A minibinder for a Novosphingobium phage tail assembly protein

The target is a phage tail assembly protein from Novosphingobium, or possibly one domain of it.

Target sequence: MSRIFATHSLKYPLVRETRDAEGNEREEELKPAGFSVILRRPRGKDMRIMDRFEGQEIGGSIALIARISNLTEEETELLDAEDLGELGNVLGGSAAAGRGIGLTA

Starting binder sequence: SNLTPAEDGYAFFQALLLILFVISLKIQLARVAGTGGAERRELERKFRDALRRIYGYMAVLSPRNRRRAERALREVL

Modelled complex:
Amino acid sequence: MSRIFATHSLKYPLVRETRDAEGNEREEELKPAGFSVILRRPRGKDMRIMDRFEGQEIGGSIALIARISNLTEEETELLDAEDLGELGNVLGGSAAAGRGIGLTA
Amino acid sequence: SNLTPAEDGYAFFQALLLILFVISLKIQLARVAGTGGAERRELERKFRDALRRIYGYMAVLSPRNRRRAERALREVL
């Protein structure tokens, strides 16, 4: 059972682009605006996922977020960039961690 | 310079999370380019603060993870 570490309410709907039979672009809503993304505290084994992403660290960060959240990897990759950044801010930017600078340690 | 491997991994992830935030801030700055200056100035302040924090983490990371964070940051700046 995972402890909730942080939550974030999506500002924008999470959408997937598809093509219809005529080749027209369509959008499918996978999650509505306001959907609560729930994140647990990452563990050491979660952090090992980064070993597979050397040279692709942004992609690795997205994969790690997906691993600790209630979103799939596809959904995490499709987030509006503002929502993705806010997830990064919430995880790294909680009262202690997000404002924290490793330098004080 | 003396983080354990676990501490180094955590500091590295924190740096990457802030780099994702930098991406978001750049997009937000582009979205407000034609609006009032107070919002833009606050976003610029957050941007500078995020960069300062990222460089702070880089200073204590292992050489491998520092290079990875530097590459990631360069890709988004």
């Amino acid at each position: 059972m995972s402890r909730i570490f942080a939550t974030h309410s999506l500002k924008y709907p999470l959408v997937r682009e598809t093509r219809d039979a005529e080749g027209n672009e369509r959008e499918e809503e996978l999650k509505p605006a306001g959907f609560s993304v729930i994140l647990r505290r990452p563990r050491g084994k979660d952090m090992r996922i980064m070993d597979r992403f050397e040279g692709q660290e942004i992609g690795g960060s997205i994969a790690l977020i997906a691993r600790i959240s209630n979103l799939t990897e596809e959904e995490t990759e499709l987030l509006d960039a503002e929502d993705l950044g806010e997830l990064g801010n919430v995880l790294g930017g909680s009262a202690a961690a997000g404002r924290g600078i490793g330098l004080t340690a | 310079s003396n983080l354990t491997p676990a501490e180094d991994g955590y500091a590295f992830f924190q740096a990457l999370l802030l780099i994702l935030f930098v991406i978001s801030l750049k997009i937000q700055l582009a979205r407000v380019a034609g609006t009032g200056g107070a919002e833009r100035r606050e976003l610029e302040r957050k941007f500078r603060d995020a960069l300062r924090r990222i460089y702070g983490y880089m200073a204590v990371l292992s050489p491998r993870n520092r290079r990875r964070a530097e590459r990631a940051l360069r890709e988004v700046l």

Every structure and every reported effect on binding comes from computation rather than experiment.

The first design combines Tyr57Ser in the binder's second helix with Ala72Asp in its third, and computed binding falls sharply. Tyr57 originally grazes target Ala97, while Ala72 lies just within reach of target Glu57 and Ile58. The variant has no reliable pose. An aspartate beside a glutamate may be repelled, but the loss of the tyrosine ring could also matter. The starting design remains the incumbent, the best so far.

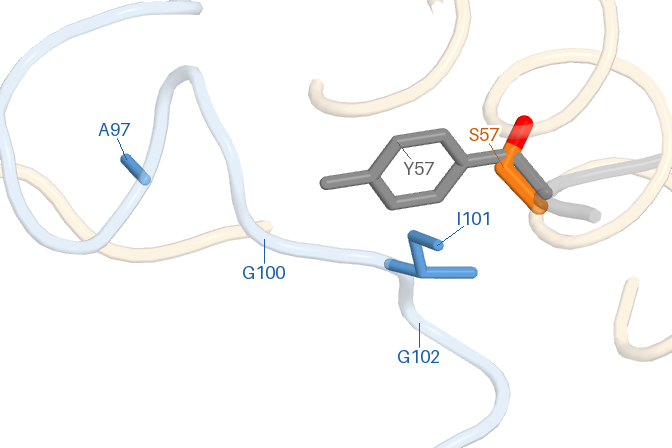
Tyr57Ser is overlaid on the earlier pose near target Ala97 and Ile101, with the old side chain gray, the new one orange and target residues blue. Throughout, dashed lines are the polar contacts of just the one model drawn; a bond that most other predictions lack is treated as absent in the text.

Tyr10Phe, in the first helix, is predicted to boost binding. The tyrosine only brushes target Met47, whereas phenylalanine settles against target Phe5, Pro42 and Ala95. Removing the hydroxyl probably lets the ring enter these nonpolar surroundings without burying a polar group. This design becomes the incumbent.

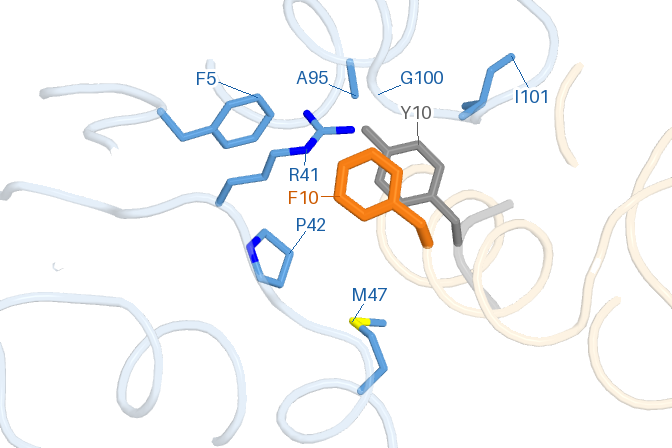
Tyr10Phe is shown with target Phe5, Pro42, Met47 and Ala95.

Arg31Ile, farther along the same helix, leaves computed binding essentially unchanged. The arginine's salt bridge to target Asp80 disappears, and isoleucine finds no lasting partner. The ion pair seems to contribute little, as is common where water competes for both charges. The incumbent keeps Arg31.

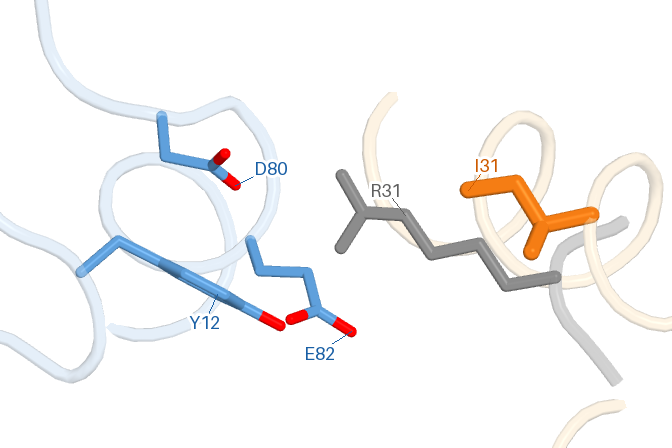
Arg31Ile is shown with target Asp80 and Glu82.

A design with Phe12Asp and Phe21Leu, both in the first helix, ranks far worse. In the incumbent, Phe12 rests against target Met50, and Phe21 covers target Gly85 and Asn89. Without these rings, no dependable pose emerges. A carboxylate is a poor partner for methionine, and leucine lacks a flat face to lay over glycine, so either substitution could be responsible. Neither is kept.

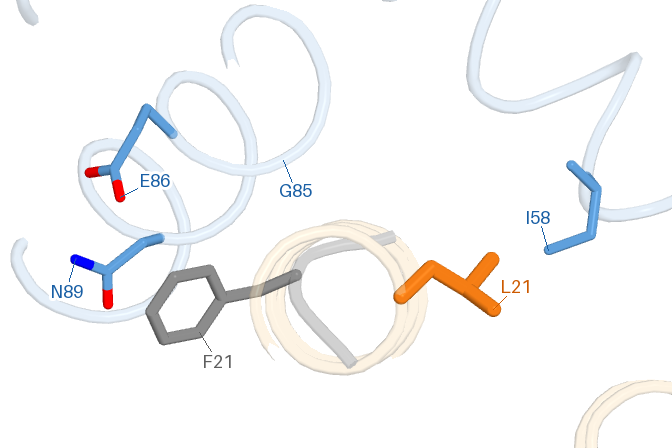
Phe21Leu is overlaid on the earlier pose near target Gly85 and Asn89.

Together, Phe10His and the third-helix substitution Arg71Tyr are predicted to diminish binding. Histidine gives up target Phe5, Pro42 and Ala95 for Met47. Tyrosine leans on target Gly55 but cannot replace the arginine's salt bridge to target Glu57. Binder Val76 gains a contact with target Ile58, evidently without making up the difference. The cost could lie in the more polar ring, the lost charge or both, and the incumbent stands.

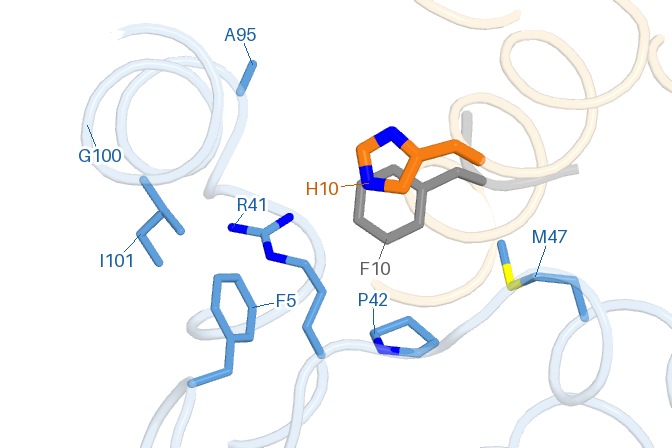
Phe10His is shown with target Phe5, Pro42, Met47 and Ala95.

With Ser24Arg and Arg31His in the first helix, computed binding drops steeply. Ser24 had lightly touched target Ala81, Glu82 and Gly85, and Arg31 had paired with target Asp80, but the variant cannot be placed with confidence. Because Arg31 was replaceable by isoleucine, suspicion falls on crowding by the long arginine at position 24, although that substitution is not tested alone. Both are discarded.

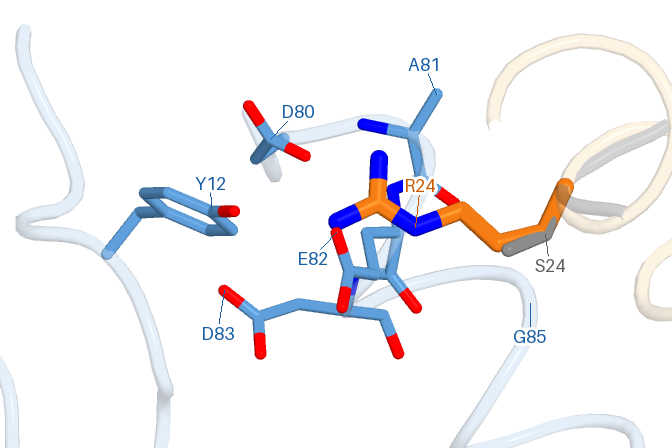
Ser24Arg is overlaid on the earlier pose near target Ala81, Glu82 and Gly85.

The first-helix pair Ala11Trp and Gln14Tyr ranks about level with the incumbent. Alanine's faint contact with target Ile101 gives way to tryptophan lying against target Leu103. Tyrosine preserves the glutamine's contacts with target Gly92 and Ala95 but loses its hydrogen bond to the Gly92 backbone. There appears to be room for large rings here, with no net reward, and neither is carried forward.

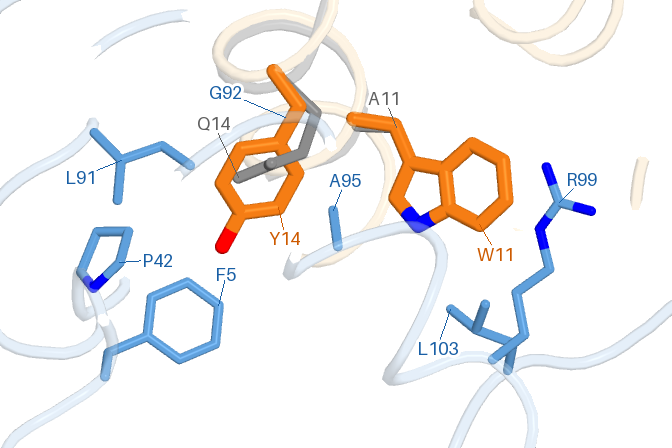
Ala11Trp and Gln14Tyr are shown with target Gly92, Ala95 and Leu103.

Computed binding goes up when Phe21Tyr is combined with Arg74Gly near the binder's C-terminus. Tyrosine covers target Gly85 and Asn89 just as phenylalanine does, and position 74 has no persistent target contact before or after. The contacts therefore do not explain the gain, and neither substitution can take sole credit. Both enter the incumbent.

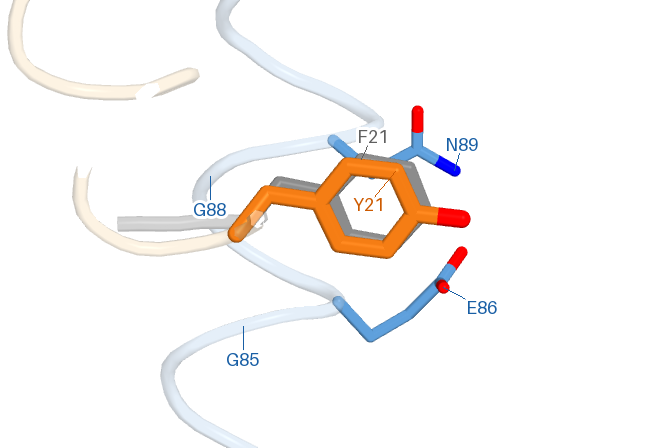
Phe21Tyr is shown with target Gly85, Glu86, Gly88 and Asn89.

Leu17Ala, in the middle of the first helix, is predicted to boost binding greatly. Leucine touches target Ile65, Gly88 and Leu91, and alanine retains Gly88 and Leu91. Nearby, binder Phe13 gains target Ser61 and Leu91, and binder Leu16 also reaches Ser61. Binder Leu20 loses target Ile58 and Leu84, and Arg31 loses a salt bridge to target Glu82.

Glycine leaves the backbone of a helix exposed, allowing a partner to approach closely. A plausible reading is that leucine props the helices apart at Gly88, whereas a methyl group lets the neighboring side chains seat better. The Ala17 design is the new incumbent.

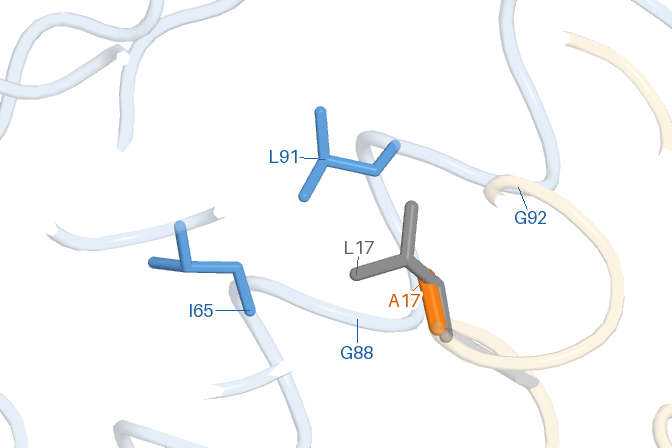
Leu17Ala is shown with target Ile65, Gly88, Leu91 and Gly92.

Phe10Trp makes no appreciable difference to predicted binding. Phenylalanine now contacts target Phe5, Arg41 and Pro42, and tryptophan holds Phe5 and Pro42 while losing Arg41. The site apparently accepts a larger, mostly nonpolar ring without benefiting from its size. Phe10 stays.

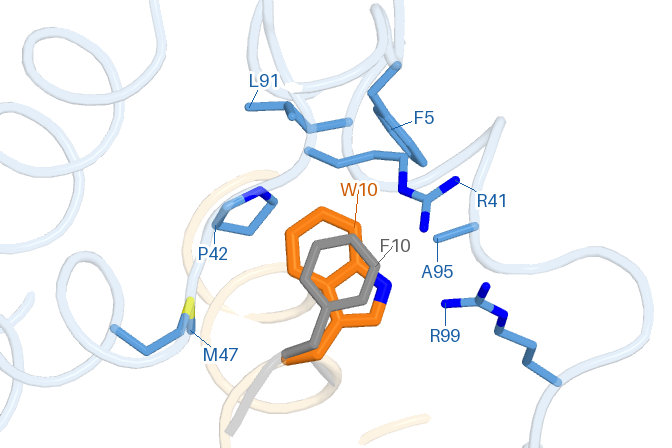
Phe10Trp is shown with target Phe5, Arg41 and Pro42.

Computed binding also holds steady with Tyr57Arg. In the incumbent, this second-helix tyrosine hydrogen-bonds to the backbone of target Gly92 and rests against target Ala96. Arginine keeps the bond but not the Ala96 contact. A hydrogen-bond donor with enough reach may be all that is needed, which the short serine tried earlier might not supply. Tyr57 is retained.

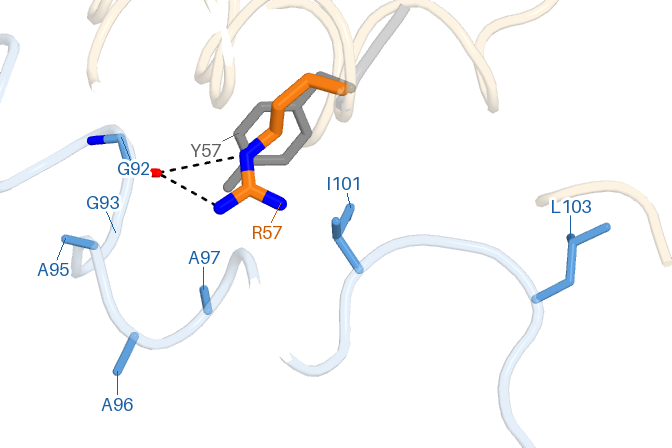
Tyr57Arg is shown with target Gly92, Gly93 and Ala96.

Leu3Tyr, in the binder's N-terminal loop, ranks much the same as the incumbent and is set aside. Neither side chain makes sustained contact with the target, so the added ring presumably has nothing to engage.

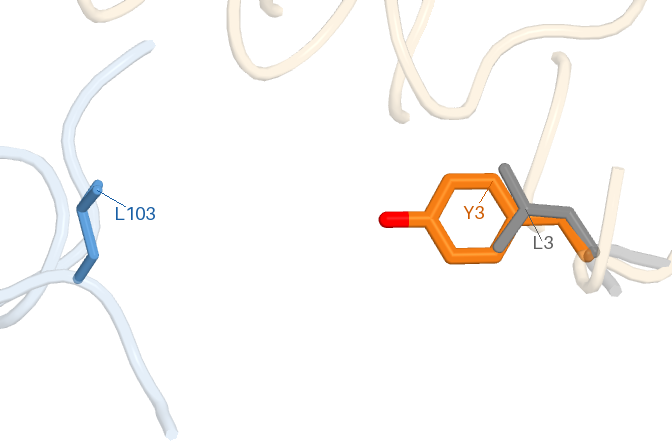
Leu3Tyr is shown with target Leu103.

Gln14His sends computed binding down. The incumbent's glutamine hydrogen-bonds to the backbone of target Leu91, and histidine does too. The losses occur elsewhere: binder Phe10 parts from target Phe5, and binder Phe13 and Leu16 from target Ser61. Since tyrosine was tolerated here in an earlier pairing, bulk alone is an unlikely cause. The imidazole may instead make its bond at the price of shifting the helix. Gln14 remains.

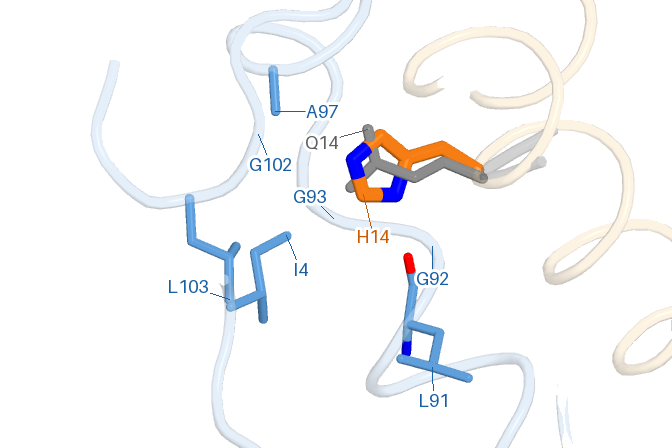
Gln14His is shown with target Leu91, Gly92 and Gly93.

The first-helix combination of Leu16Tyr and Gln28His is predicted to diminish binding severely. Position 16 keeps target Glu57 but trades Ser61 for Ile58, while histidine touches target Glu82 as glutamine does. Binder Phe13, Ile19 and Leu20 lose their respective contacts with target Ile65, Ile58 and Ile62. The pattern suggests that tyrosine wedges the hydrophobic core of the interface open, though a contribution from histidine cannot be excluded. The incumbent is unchanged.

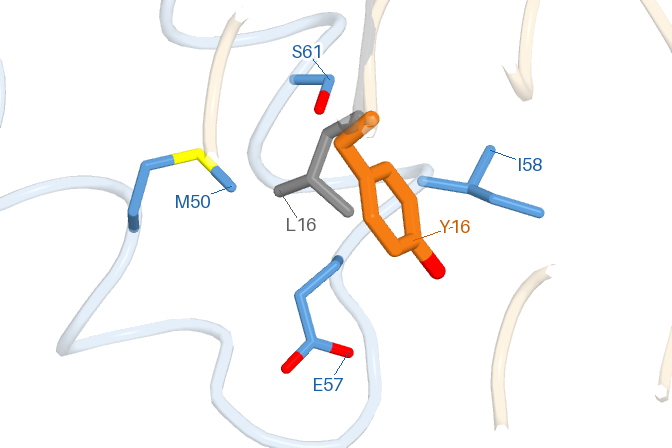
Leu16Tyr is shown with target Met50, Glu57, Ile58 and Ser61.

Gln28Lys on its own is neutral for computed binding. Lysine maintains the contact with target Glu82 and adds a salt bridge to it. Binder Leu20 regains target Leu84, but Ser24 loses a hydrogen bond to the backbone of target Ala81. These changes may cancel, or ion pairs at this acidic end of the site may simply be worth little, as Arg31Ile suggests. Gln28 is kept.

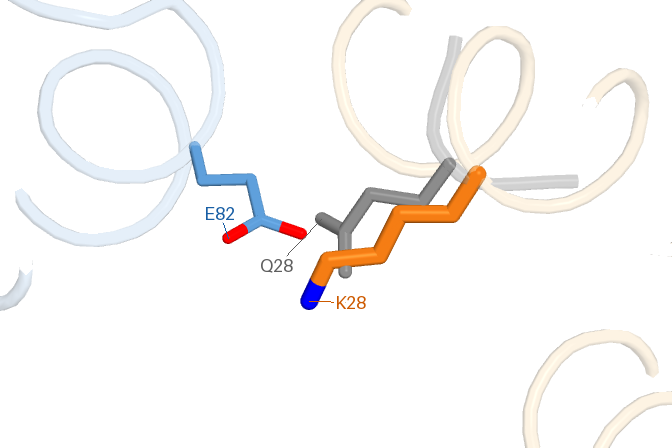
Gln28Lys is shown with target Glu82.

The design carrying Phe13Leu ranks alongside the incumbent. This first-helix phenylalanine nestles among target Met47, Ser61, Leu64, Ile65, Ile68 and Leu91. Leucine keeps Leu64 and Leu91 and picks up target Pro42, while binder Leu20 takes up contact with Ser61. The pocket seems to need a sizable hydrophobic group more than an aromatic one. Phe13 stays in place.

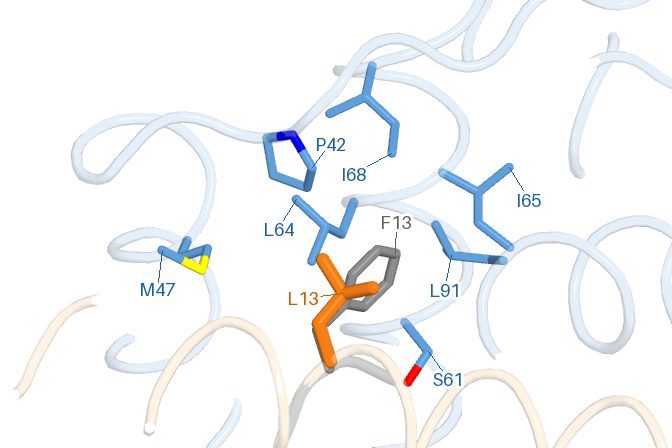
Phe13Leu is shown with target Pro42, Met47, Leu64, Ile65 and Leu91.

With Leu18Phe, next to Ala17, predicted binding declines. Leucine lies against target Gly92, and the ring extends to Gly93 as well. Binder Leu20 recovers target Ile58 and Arg31 its salt bridge to target Glu82, but binder Phe13 and Leu16 lose target Ser61, and Ile19 loses Ile58. This partly reverses the rearrangement seen with Leu17Ala, suggesting that extra bulk against the glycines undoes the close fit. The substitution is dropped.

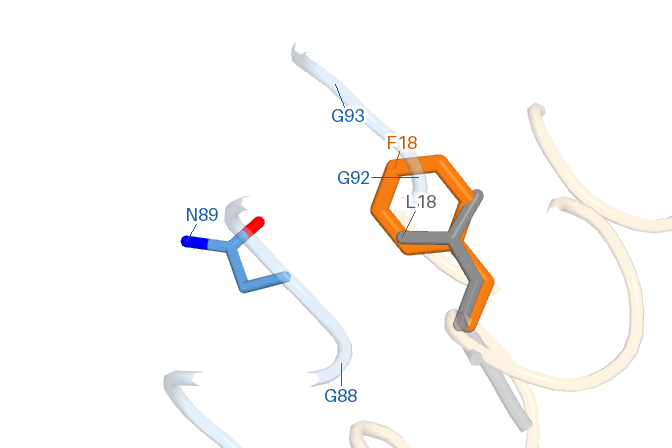
Leu18Phe is shown with target Gly92 and Gly93.

Gln14Met leaves computed binding about where it was. The hydrogen bond to the backbone of target Leu91 is exchanged for nonpolar contact with target Leu91, Gly92 and Ala97. Binder Leu20 moves from target Ile62 to Ile58 and Leu84, and Tyr57 reaches target Ile101, while Leu16 loses target Ser61 and Ile19 loses Ile58. Packing can apparently substitute for the hydrogen bond, and the shared loss at Leu16 is unlikely to explain the histidine result by itself. The incumbent keeps Gln14.

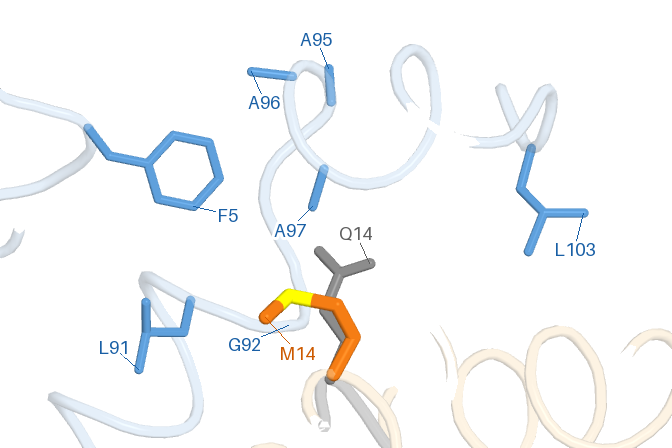
Gln14Met is shown with target Leu91, Gly92 and Ala97.

The best design overall carries Tyr10Phe, Leu17Ala, Phe21Tyr and Arg74Gly. It ranks far better than the starting design, and its interface is predicted with confidence.

Final binder sequence: SNLTPAEDGFAFFQALALILYVISLKIQLARVAGTGGAERRELERKFRDALRRIYGYMAVLSPRNRRRAERALGEVL

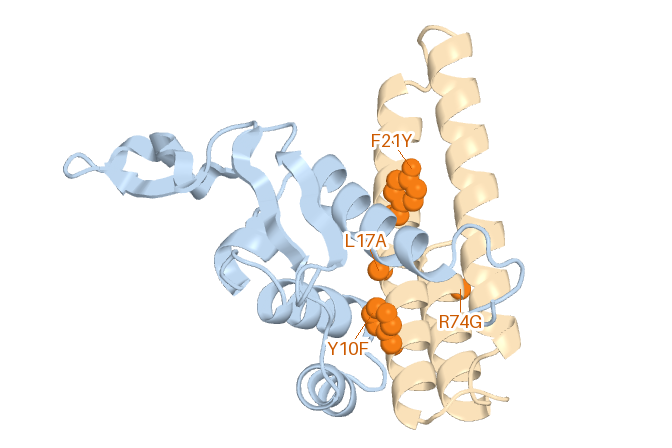
The final complex is shown with the target pale blue, the binder pale orange and the side chains that differ from the start as orange spheres.

Against this target, the predictions favor a hydrophobic first helix that fits closely along a glycine-rich surface. The clearest preference is for a small side chain, alanine, at binder position 17, facing target Gly88 and Leu91. Position 10 does best with phenylalanine or tryptophan against target Phe5 and Pro42, and position 13 with phenylalanine or leucine beside target Leu64 and Leu91. The favored design also keeps Phe12 against target Met50, an aromatic ring at 21 over target Gly85 and Asn89, and aliphatic side chains at 16, 18, 19, 20 and 23.

Polar contacts border this core. Binder position 57 reaches the backbone of target Gly92 with tyrosine or arginine, and position 14 accepts glutamine or methionine. Binder Arg53 bonds to target Asn89, and Arg64, Arg68 and Arg71 pair with target Glu54 and Glu57, although none of these arginines is tested alone. Salt bridges from positions 28 and 31 bring little predicted benefit.

The predictions argue against leucine at binder position 17, phenylalanine at 18, histidine at 14 and tyrosine at 10. With less certainty, since the evidence comes from paired substitutions, they also disfavor bulk at 16 and 24 and acidic residues at 12 and 72.